# Design review: an antibody Fv against a plant cytochrome b5 heme-binding domain

The binder covered a surface of short helices and loops, where aromatic side chains lay beside a glycine-rich turn and lysines stood around the edge. That surface belonged to a cytochrome b5 heme-binding domain-containing protein from flowering plants (Mesangiospermae), and the sequence used may be only one domain of it.

Target sequence: MDLTPQQLIQFNGSDPSKPIYVAINGRIYDVTAGKSFYGPGGAYAMFAGKDASRALAKMSKNEEDICPNLDGLSEKEMDVLNDWVKKFEAKYPVVGRVVS

Starting Fv: VH: EVQLVQSGAEVKKPGESLKISCKGSGYSFTDYWIAWVRQMPGKGLEWMGMIYPWDSYTRYSPSFQGQVTISADKSITTAYLQWSSLKASDTAMYYCAREDPKHGQSLAYWGQGTLVTVSS VL: DIVMTQTPLSSPVTLGQPASISCRSSQSLEELLLFTFLSWLQQRPGQPPRLLIYKASSRASGVPDRFSGSGAGTDFTLKISRVEAEDVGVYYCMQNNDEPITFGGGTKVEIK

Computed backbone of the complex, before any changes:
């Protein structure tokens, strides 16, 4: 399933009849099993329906970092992102890709 | 005041079914996860799973997947834990507990416990 | 699964003296966004568990200030600055960083 960023927003947990998606490095993960974290009121709710790549790498909640841009990241920041990718791959199914 | 009130103690035989309850009050029941936690006699705490009562979305610990059913009836603000066929090894205290996002998603509120005794 | 290892298993303490309980996790609990999903619970004899500390160091409502939590990463500590008779019970650490939620094996605090 290929989704634009605009379509991805519809899977942000605001509609309980829809799954919850998070994008990392262009892959879309179905994080509905982690609804306690990514759903309304959860610690990671700001990432639902969005590309969290930069935010995860930088360990950031800032809205400006909730984007796919990896430019200028340090080796340590990239290692952090890779650890998060390992967690997502182990826990959540990949359901598609983000497309322009 | 948030309260979780559990059903009373049960004495059962192996092979019997059982459904125990946890009634929430003093809060919006459908907005918070309810967990079930087992404590075997003289032992520590074990998370069994949890349910989001709004839509009955349910998560199970791998150790309990397929062993119990967690459910909720939001019309009477009650969560349930049930067995289709009890074993002697199910003898334990069973707690319900509510997650609280404002307490770091910890189990902030606990029921009084339901003692289940399964003996032949 | 994240394994939570508590020490000591038993902590007999003279009234008014401090107690210190250690909890180690098999994986780091320091997470993105400065949230640490580490809690401490108290279970008095014959009672359900009670939340004492959340986010490693925040006291729950109604918990006396003689209880303090500290730590980060894989190493966490609960301290009771002056143990009182009402503090007798079993103390558990709990993580909600990853499913399944897991608990330490417990530390029994008792008056000697």
């Amino acid at each position: 399933m290929d989704l634009t960023p605009q379509q991805l927003i519809q899977f942000n947990g605001s509609d309980p009849s829809k799954p919850i998606y998070v994008a990392i490095n262009g892959r879309i993960y179905d994080v509905t099993a982690g609804k306690s974290f990514y759903g309304p009121g959860g610690a990671y709710a700001m990432f639902a329906g969005k590309d969290a790549s930069r935010a995860l790498a930088k360990m950031s909640k800032n809205e400006e970092d909730i984007c796919p841009n990896l430019d200028g990241l340090s080796e340590k920041e990239m290692d952090v992102l890779n650890d998060w990718v390992k967690k997502f791959e182990a826990k959540y199914p990949v359901v598609g890709r983000v497309v322009s | 005041e948030v309260q979780l009130v559990q059903s009373g103690a049960e004495v059962k035989k192996p092979g019997e079914s059982l459904k125990i309850s946890c009634k929430g009050s003093g809060y919006s029941f459908t907005d918070y996860w309810i967990a079930w936690v087992r404590q075997m006699p003289g032992k520590g705490l074990e998370w069994m799973g949890m349910i989001y009562p709004w839509d009955s979305y349910t998560r199970y610990s791998p150790s309990f997947q397929g062993q119990v059913t967690i459910s909720a009836d939001k019309s009477i603000t009650t969560a349930y834990l049930q067995w289709s066929s009890l074993k002697a090894s199910d003898t334990a205290m069973y707690y319900c507990a509510r997650e609280d996002p404002k307490h770091g998603q910890s189990l902030a509120y606990w029921g009084q416990g339901t003692l289940v005794t399964v003996s032949s | 699964d994240i394994v939570m290892t508590q020490t000591p298993l038993s902590s007999p303490v003279t009234l008014g003296q401090p107690a210190s309980i250690s909890c180690r996790s098999s994986q780091s609990l320091e997470e993105l966004l400065l949230f640490t999903f580490l809690s401490w619970l108290q279970q008095r004899p014959g009672q359900p568990p009670r939340l004492l500390i959340y986010k490693a160091s925040s006291r729950a409502s109604g918990v006396p200030d003689r209880f303090s939590g500290s730590g980060a990463g894989t190493d966490f500590t609960l301290k009771i600055s002056r143990v009182e008779a009402e503090d007798v019970g079993v103390y558990y650490c709990m993580q909600n960083n990853d499913e399944p939620i897991t608990f330490g094996g417990g530390t029994k605090v008792e008056i000697k």

Nothing here was measured: the structures were predicted, and the effect of each mutation was inferred from a computed assessment of the interface. Residues are numbered sequentially along each chain, without an antibody numbering scheme, and binder residues are marked heavy or light.

In the starting design, heavy W33, Y52, D55 and Y57 gathered around target K35, while heavy Q105 reached the backbone of target S36 and A43. Light L32, L33, F35 and F37, all in CDR-L1, covered a largely hydrophobic area that included target F37, Y44, F47 and W84. Light D98 formed a salt bridge with target K91. Each variant was compared with the parent sequence, meaning the best design at that point.

## The heavy-chain loops and CDR-L3 around target K35 and S36

Heavy Q105→F, in CDR-H3, is worth a look because it impaired predicted binding. The glutamine had hydrogen-bonded to the backbone of target S36 and A43 and rested against target F37. A phenylalanine side chain cannot make those bonds, which may have contributed, although the variant could not be placed reliably enough to read its contacts. The starting design remained the parent sequence.

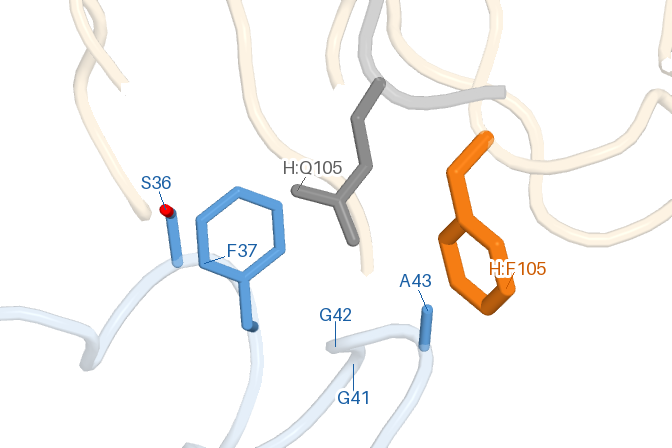
Heavy Q105→F near target S36, F37 and A43, with the old side chain in gray, the new one in orange and target residues in blue. Throughout, dashed lines are the polar contacts of just the one model drawn; the description keeps to bonds found in a majority of the models.

With heavy E99→L introduced in CDR-H3, the predicted affinity for the target rose sharply. Glutamate and leucine alike only grazed target S36, so direct contacts did not explain the gain. Leucine may have spared the cost of partly burying a charge, or supported the loop better. The mutation was carried forward.

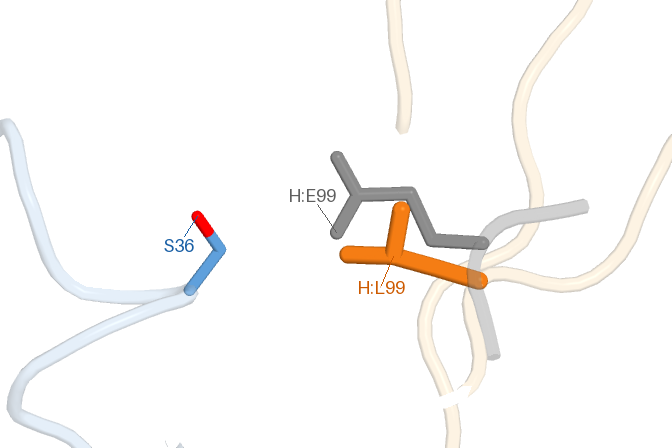
Heavy E99→L beside target S36.

Per the model, heavy Y57→P in CDR-H2 probably impaired recognition of the target severely. The tyrosine had lain against target T32 and K35 and made a hydrogen bond to the T32 backbone. No dependable binding arrangement emerged for the variant. Proline lacks both the aromatic ring and the hydroxyl, and its constrained backbone may also have distorted the loop. It was not kept.

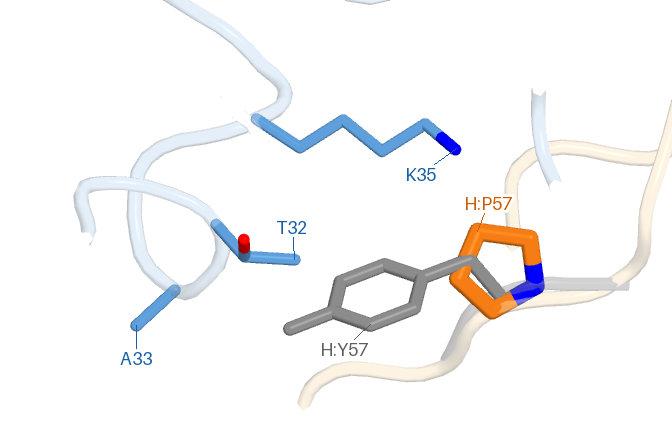
Heavy Y57→P with target T32, A33 and K35, the variant superimposed on the earlier design's pose.

Light N96→R, in CDR-L3, deserves attention because it greatly weakened modelled binding. Like the asparagine, the arginine touched target F37, and it added a hydrogen bond to target S36, as did light E99. These contacts did not account for the loss. One possibility is that a long, charged side chain cost more to accommodate here than the new bonds returned. The parent sequence kept its asparagine.

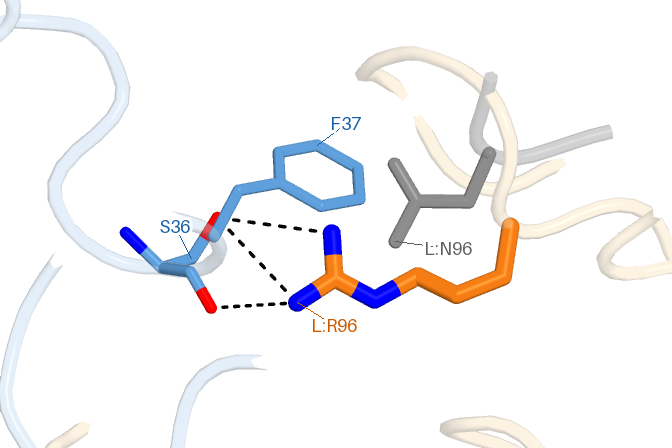
Light N96→R next to target S36 and F37.

With heavy Q105→G introduced, computed affinity fell steeply. In the parent sequence, the glutamine bonded to the backbone of target S36 and sat against target F37 and A43. Glycine left no side chain to do either job and may have loosened CDR-H3, though the variant's position on the target was too uncertain to confirm this. Glutamine stayed.

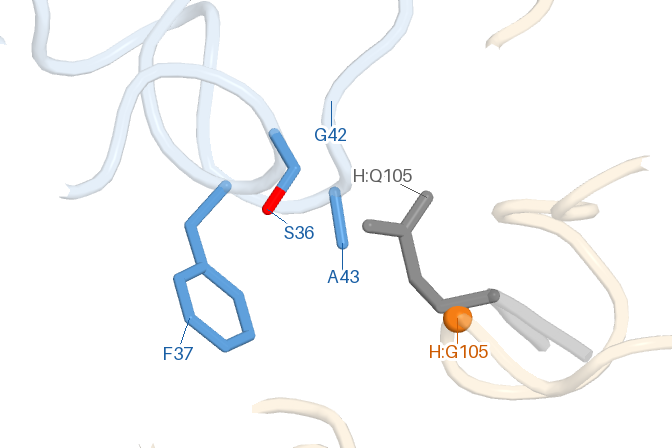
Heavy Q105→G with target S36, F37, G42 and A43.

## CDR-L1 and CDR-H3 around target A43 and Y44

According to the model, light F35→D in CDR-L1 probably enhanced recognition of the target. The phenylalanine had leaned on target Y44 and K61. Aspartate stayed in contact with Y44, hydrogen-bonded to it and formed a salt bridge with K61, while heavy Q105 regained its bond to the target A43 backbone. A polar residue appeared to suit this spot, between a tyrosine and a lysine, better than a hydrophobic ring did. The mutation joined heavy E99→L in the parent sequence.

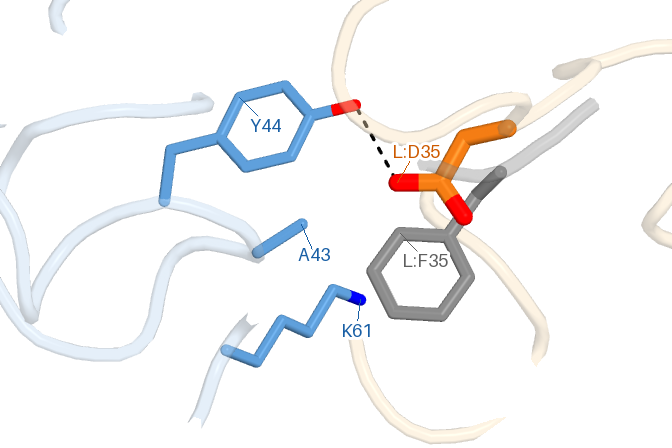
Light F35→D with target A43, Y44 and K61.

Light F37→Y is of interest because it left predicted binding about where it was. The ring still met target F37 and Y44, and the added hydroxyl bonded to Y44. Elsewhere, light E31 gained a salt bridge with target K91, but heavy P101 lost contact with target G41 and heavy Q105 lost its bond to the target A43 backbone. The gains and losses may have cancelled, and the mutation was not adopted.

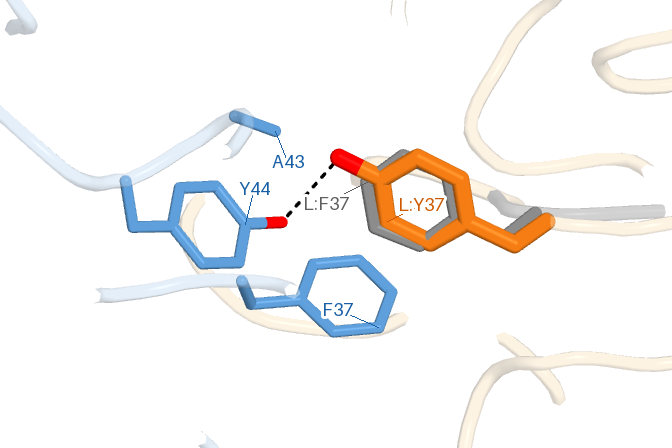
Light F37→Y facing target F37, A43 and Y44.

With light L33→Y introduced, modelled affinity held steady. The leucine had contacted target F47, M59, S60 and K61, whereas the tyrosine lay among target F37, Y38 and Y44. Its neighbours shifted too: light L32 left target Y38 and Y44 and reached K87, and light L34 settled against target Y44 and F47. CDR-L1 thus seemed able to cover this hydrophobic area in more than one way. The parent sequence was unchanged.

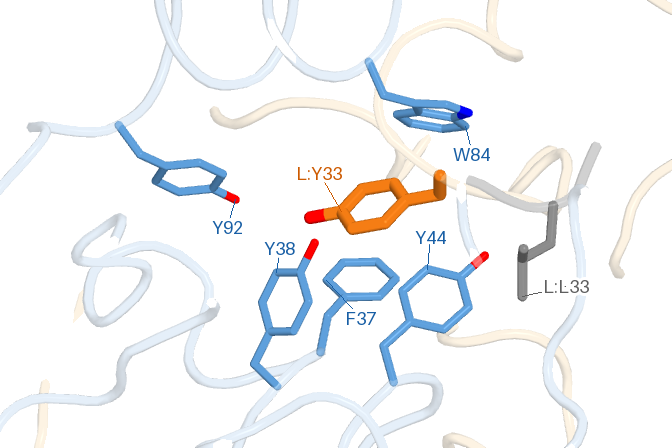
Light L33→Y with target F37, Y38, Y44, W84 and Y92, the old binder superimposed on the new pose.

Per the model, heavy Q105→G, now made in the parent sequence containing light D35, again probably did severe harm to recognition. It removed a side chain that bonded to the backbone of target S36 and A43 and touched target F37 and A43. As before, the complex could not be modelled with confidence, and the variant was dropped. The improvement in CDR-L1 had apparently not made this glutamine dispensable.

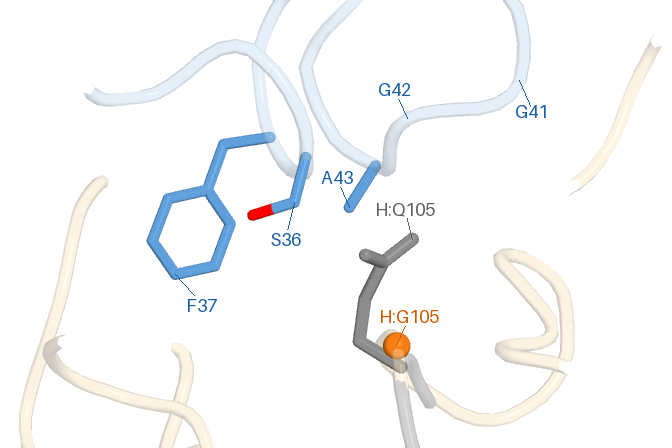
Heavy Q105→G near target S36, F37 and the G41 to A43 stretch.

Light L32→A merits a look because it did not appreciably move predicted binding. The leucine had contacted target Y38, Y44, L56, W84 and F88, with a hydrogen bond from its own backbone to Y44. Alanine merely brushed Y44 and W84. Light E31 also lost target Y44 and light N96 lost target F37, while heavy P101 picked up target G42. The leucine seemed to contribute less than its contacts suggested, but alanine offered no advantage and was not kept.

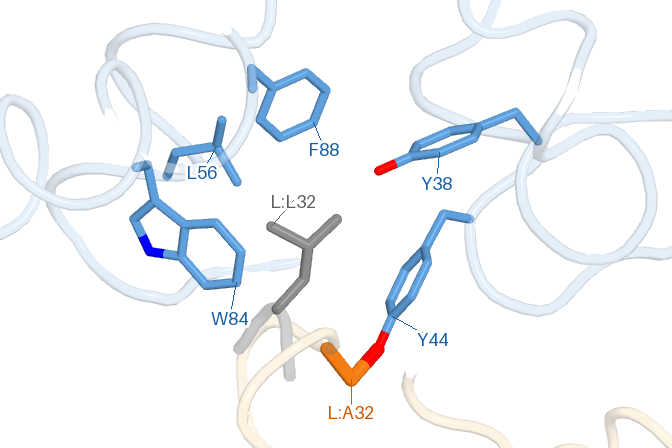
Light L32→A with target Y38, Y44, L56, W84 and F88.

## CDR-H2 at target T32, and CDR-L1 on the aromatic patch

With heavy Y57→G introduced, the expected affinity fell. The hydrogen bond to the target T32 backbone disappeared along with the ring's packing, leaving only a glancing contact with target K35. New interactions did not make up the difference: heavy Y52 bonded to the target P40 backbone, light E31 paired with target K91, and light L33 reached target L56. Together with the proline variant, this suggested that the tyrosine side chain itself mattered, and it was retained.

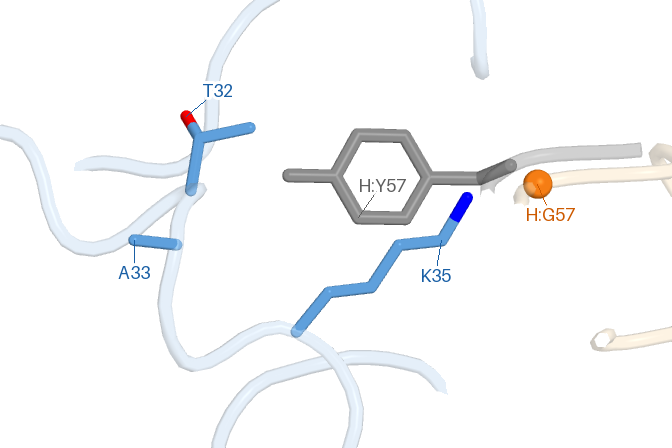
Heavy Y57→G beside target T32, A33 and K35.

In the model, light F37→D probably impaired recognition by a wide margin. The phenylalanine had nestled against target F37 and Y44, but aspartate hardly reached Y44. Light E31 and D35 also lost their packing against target Y44, and light L32 parted from target Y38. Since tyrosine had been tolerated here, the likely requirement was an aromatic ring, which a short, charged side chain could not replace. The variant was set aside.

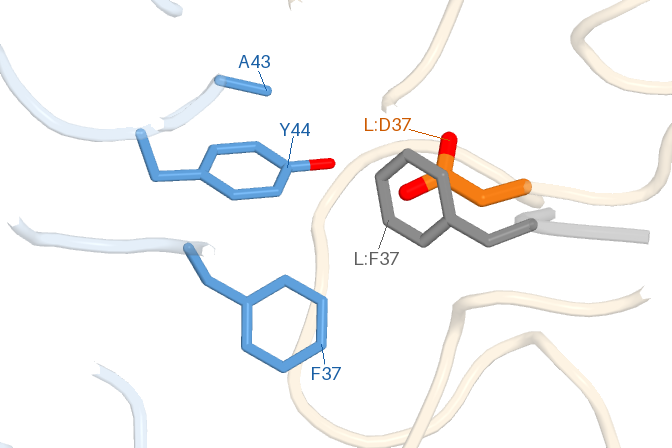
Light F37→D facing target F37, A43 and Y44.

Light D35→Q is worth noting because it made little difference to computed binding. Glutamine gave up the hydrogen bond to target Y44 and the salt bridge with target K61, keeping only a faint contact with Y44. Light L33 moved against that tyrosine as light E31 left it. The earlier gain at light 35 may therefore have owed more to exchanging phenylalanine for a polar residue than to the salt bridge itself. Aspartate stayed in the parent sequence.

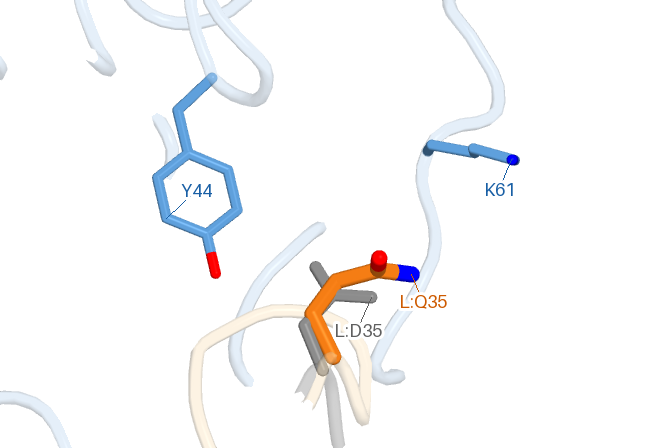
Light D35→Q with target Y44 and K61.

With light L32→M introduced, predicted affinity rose. Methionine only skimmed target W84, giving up the leucine's broad hydrophobic contacts and its backbone bond to target Y44. The backbone of light L34 now bonded to Y44 instead, and light L33 moved from target F47 and M59 to target F37 and Y44, while light E31 lost touch with Y44. The benefit plausibly came from this reseating of the loop, since simply trimming the leucine to alanine had brought none. The mutation was carried forward.

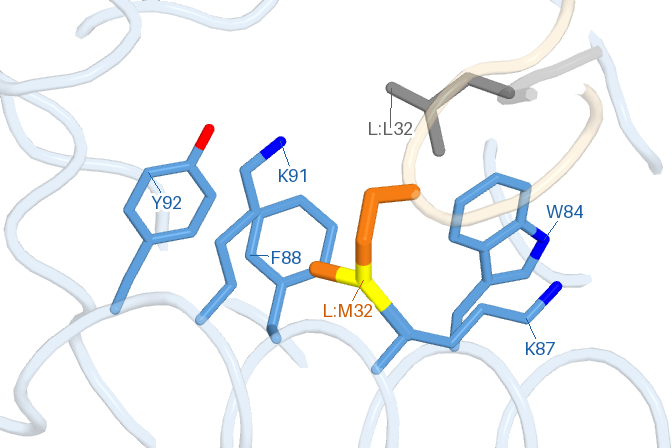
Light L32→M with target W84, K87, F88, K91 and Y92, the old binder superimposed on the new pose.

## CDR-H3 at the glycine-rich turn, and the flank of CDR-L1

Per the model, heavy Q105→Y probably weakened recognition of the target greatly. Tyrosine preserved the hydrogen bonds to the backbone of target S36 and A43 and lay against S36, F37, G42 and A43, although light N96 lost its contact with target F37. Those changes hardly explained so large a drop. With phenylalanine and glycine also disfavoured, the site appeared to need glutamine's slim shape as well as its polar tip. The mutation was rejected.

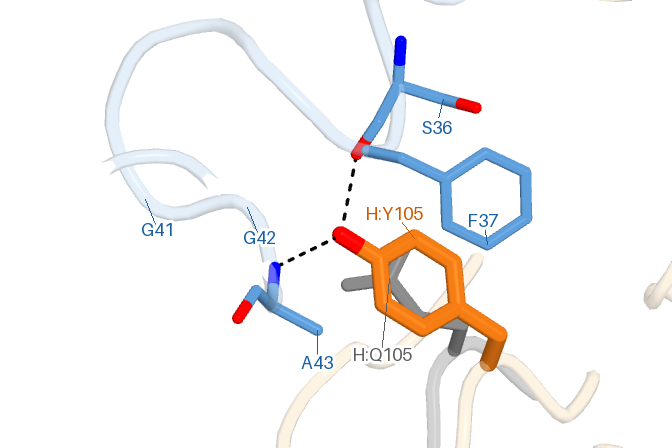
Heavy Q105→Y with target S36, F37, G41, G42 and A43.

Light E30→L is instructive because it left modelled binding essentially unchanged. Neither residue made a consistent contact with the target, which probably explains why exchanging a charge for a hydrophobic group mattered so little. The parent sequence kept its glutamate.

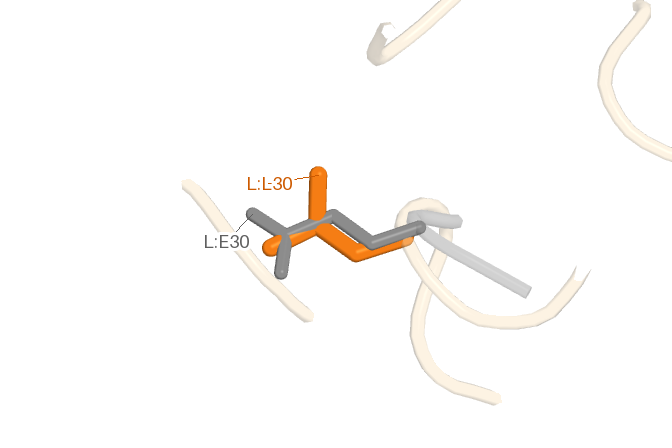
Light E30→L, with no target residue near enough to be drawn.

With light E31→D introduced, computed affinity stayed about level. The glutamate had been in marginal contact with target K87, and the aspartate bonded to that lysine through its own backbone. Shortening the side chain while keeping its charge seemed to be tolerated, but the new bond brought no evident benefit and the mutation was not taken up.

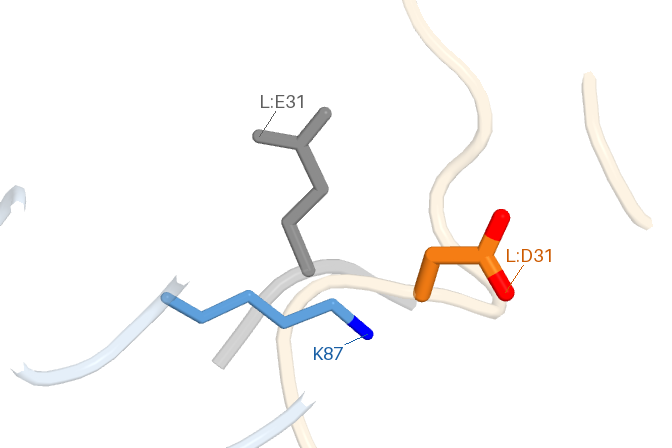
Light E31→D beside target K87.

By the model's account, heavy P101→Y in CDR-H3 probably impaired recognition of the target. Proline had rested on target G41, and tyrosine extended over both G41 and G42, so lost contact was not the explanation. The rigid proline may have helped hold CDR-H3 in a shape that suited the turn. It remained in place.

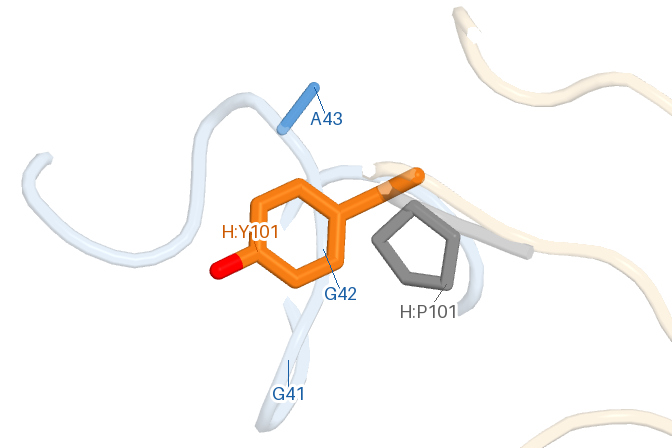
Heavy P101→Y with target G41, G42 and A43.

## The interface as a whole

The best design carried heavy E99→L, light F35→D and light L32→M. It was predicted to bind far better than the starting design, and its interface was modelled with confidence.

Final Fv: VH: EVQLVQSGAEVKKPGESLKISCKGSGYSFTDYWIAWVRQMPGKGLEWMGMIYPWDSYTRYSPSFQGQVTISADKSITTAYLQWSSLKASDTAMYYCARLDPKHGQSLAYWGQGTLVTVSS VL: DIVMTQTPLSSPVTLGQPASISCRSSQSLEEMLLDTFLSWLQQRPGQPPRLLIYKASSRASGVPDRFSGSGAGTDFTLKISRVEAEDVGVYYCMQNNDEPITFGGGTKVEIK

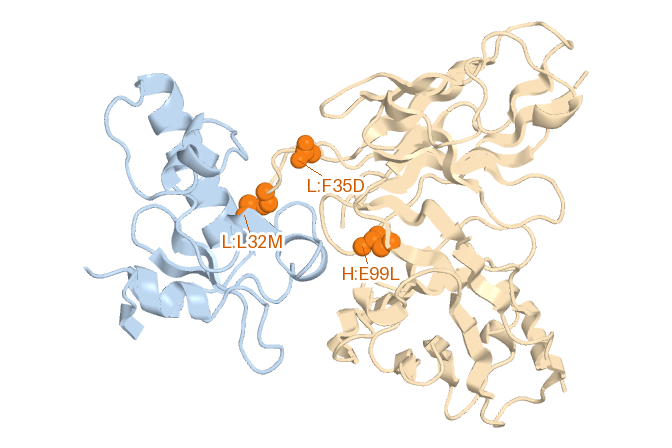
The final complex, with the target in pale blue, the binder in pale orange and the side chains that differ from the start as orange spheres.

On the heavy chain, the predictions favoured side chains that reached exposed target backbone: glutamine at 105 for target S36 and A43, and tyrosine at 57 for target T32. They also favoured proline at heavy 101 and, strongly, leucine over glutamate at heavy 99, despite its minimal contact. Heavy W33, Y52 and D55 around target K35, and light D98 opposite target K91, were part of both the starting and final interfaces but were never varied.

On the light chain, the predictions favoured an aromatic ring at 37 against target F37 and Y44, a polar residue such as aspartate or glutamine at 35, and asparagine over arginine at 96. Methionine did best at light 32, in a loop arrangement that put light L34 against target Y44, F47, L56, M59 and W84. Light 30, 31 and 33 each tolerated the substitution tried.

The changes to avoid, as modelled, were glycine or an aromatic residue at heavy 105, glycine or proline at heavy 57, and tyrosine at heavy 101. The predictions also ran strongly against the charged side chains compared near target S36 and F37: glutamate at heavy 99, aspartate at light 37 and arginine at light 96, even though the arginine added hydrogen bonding.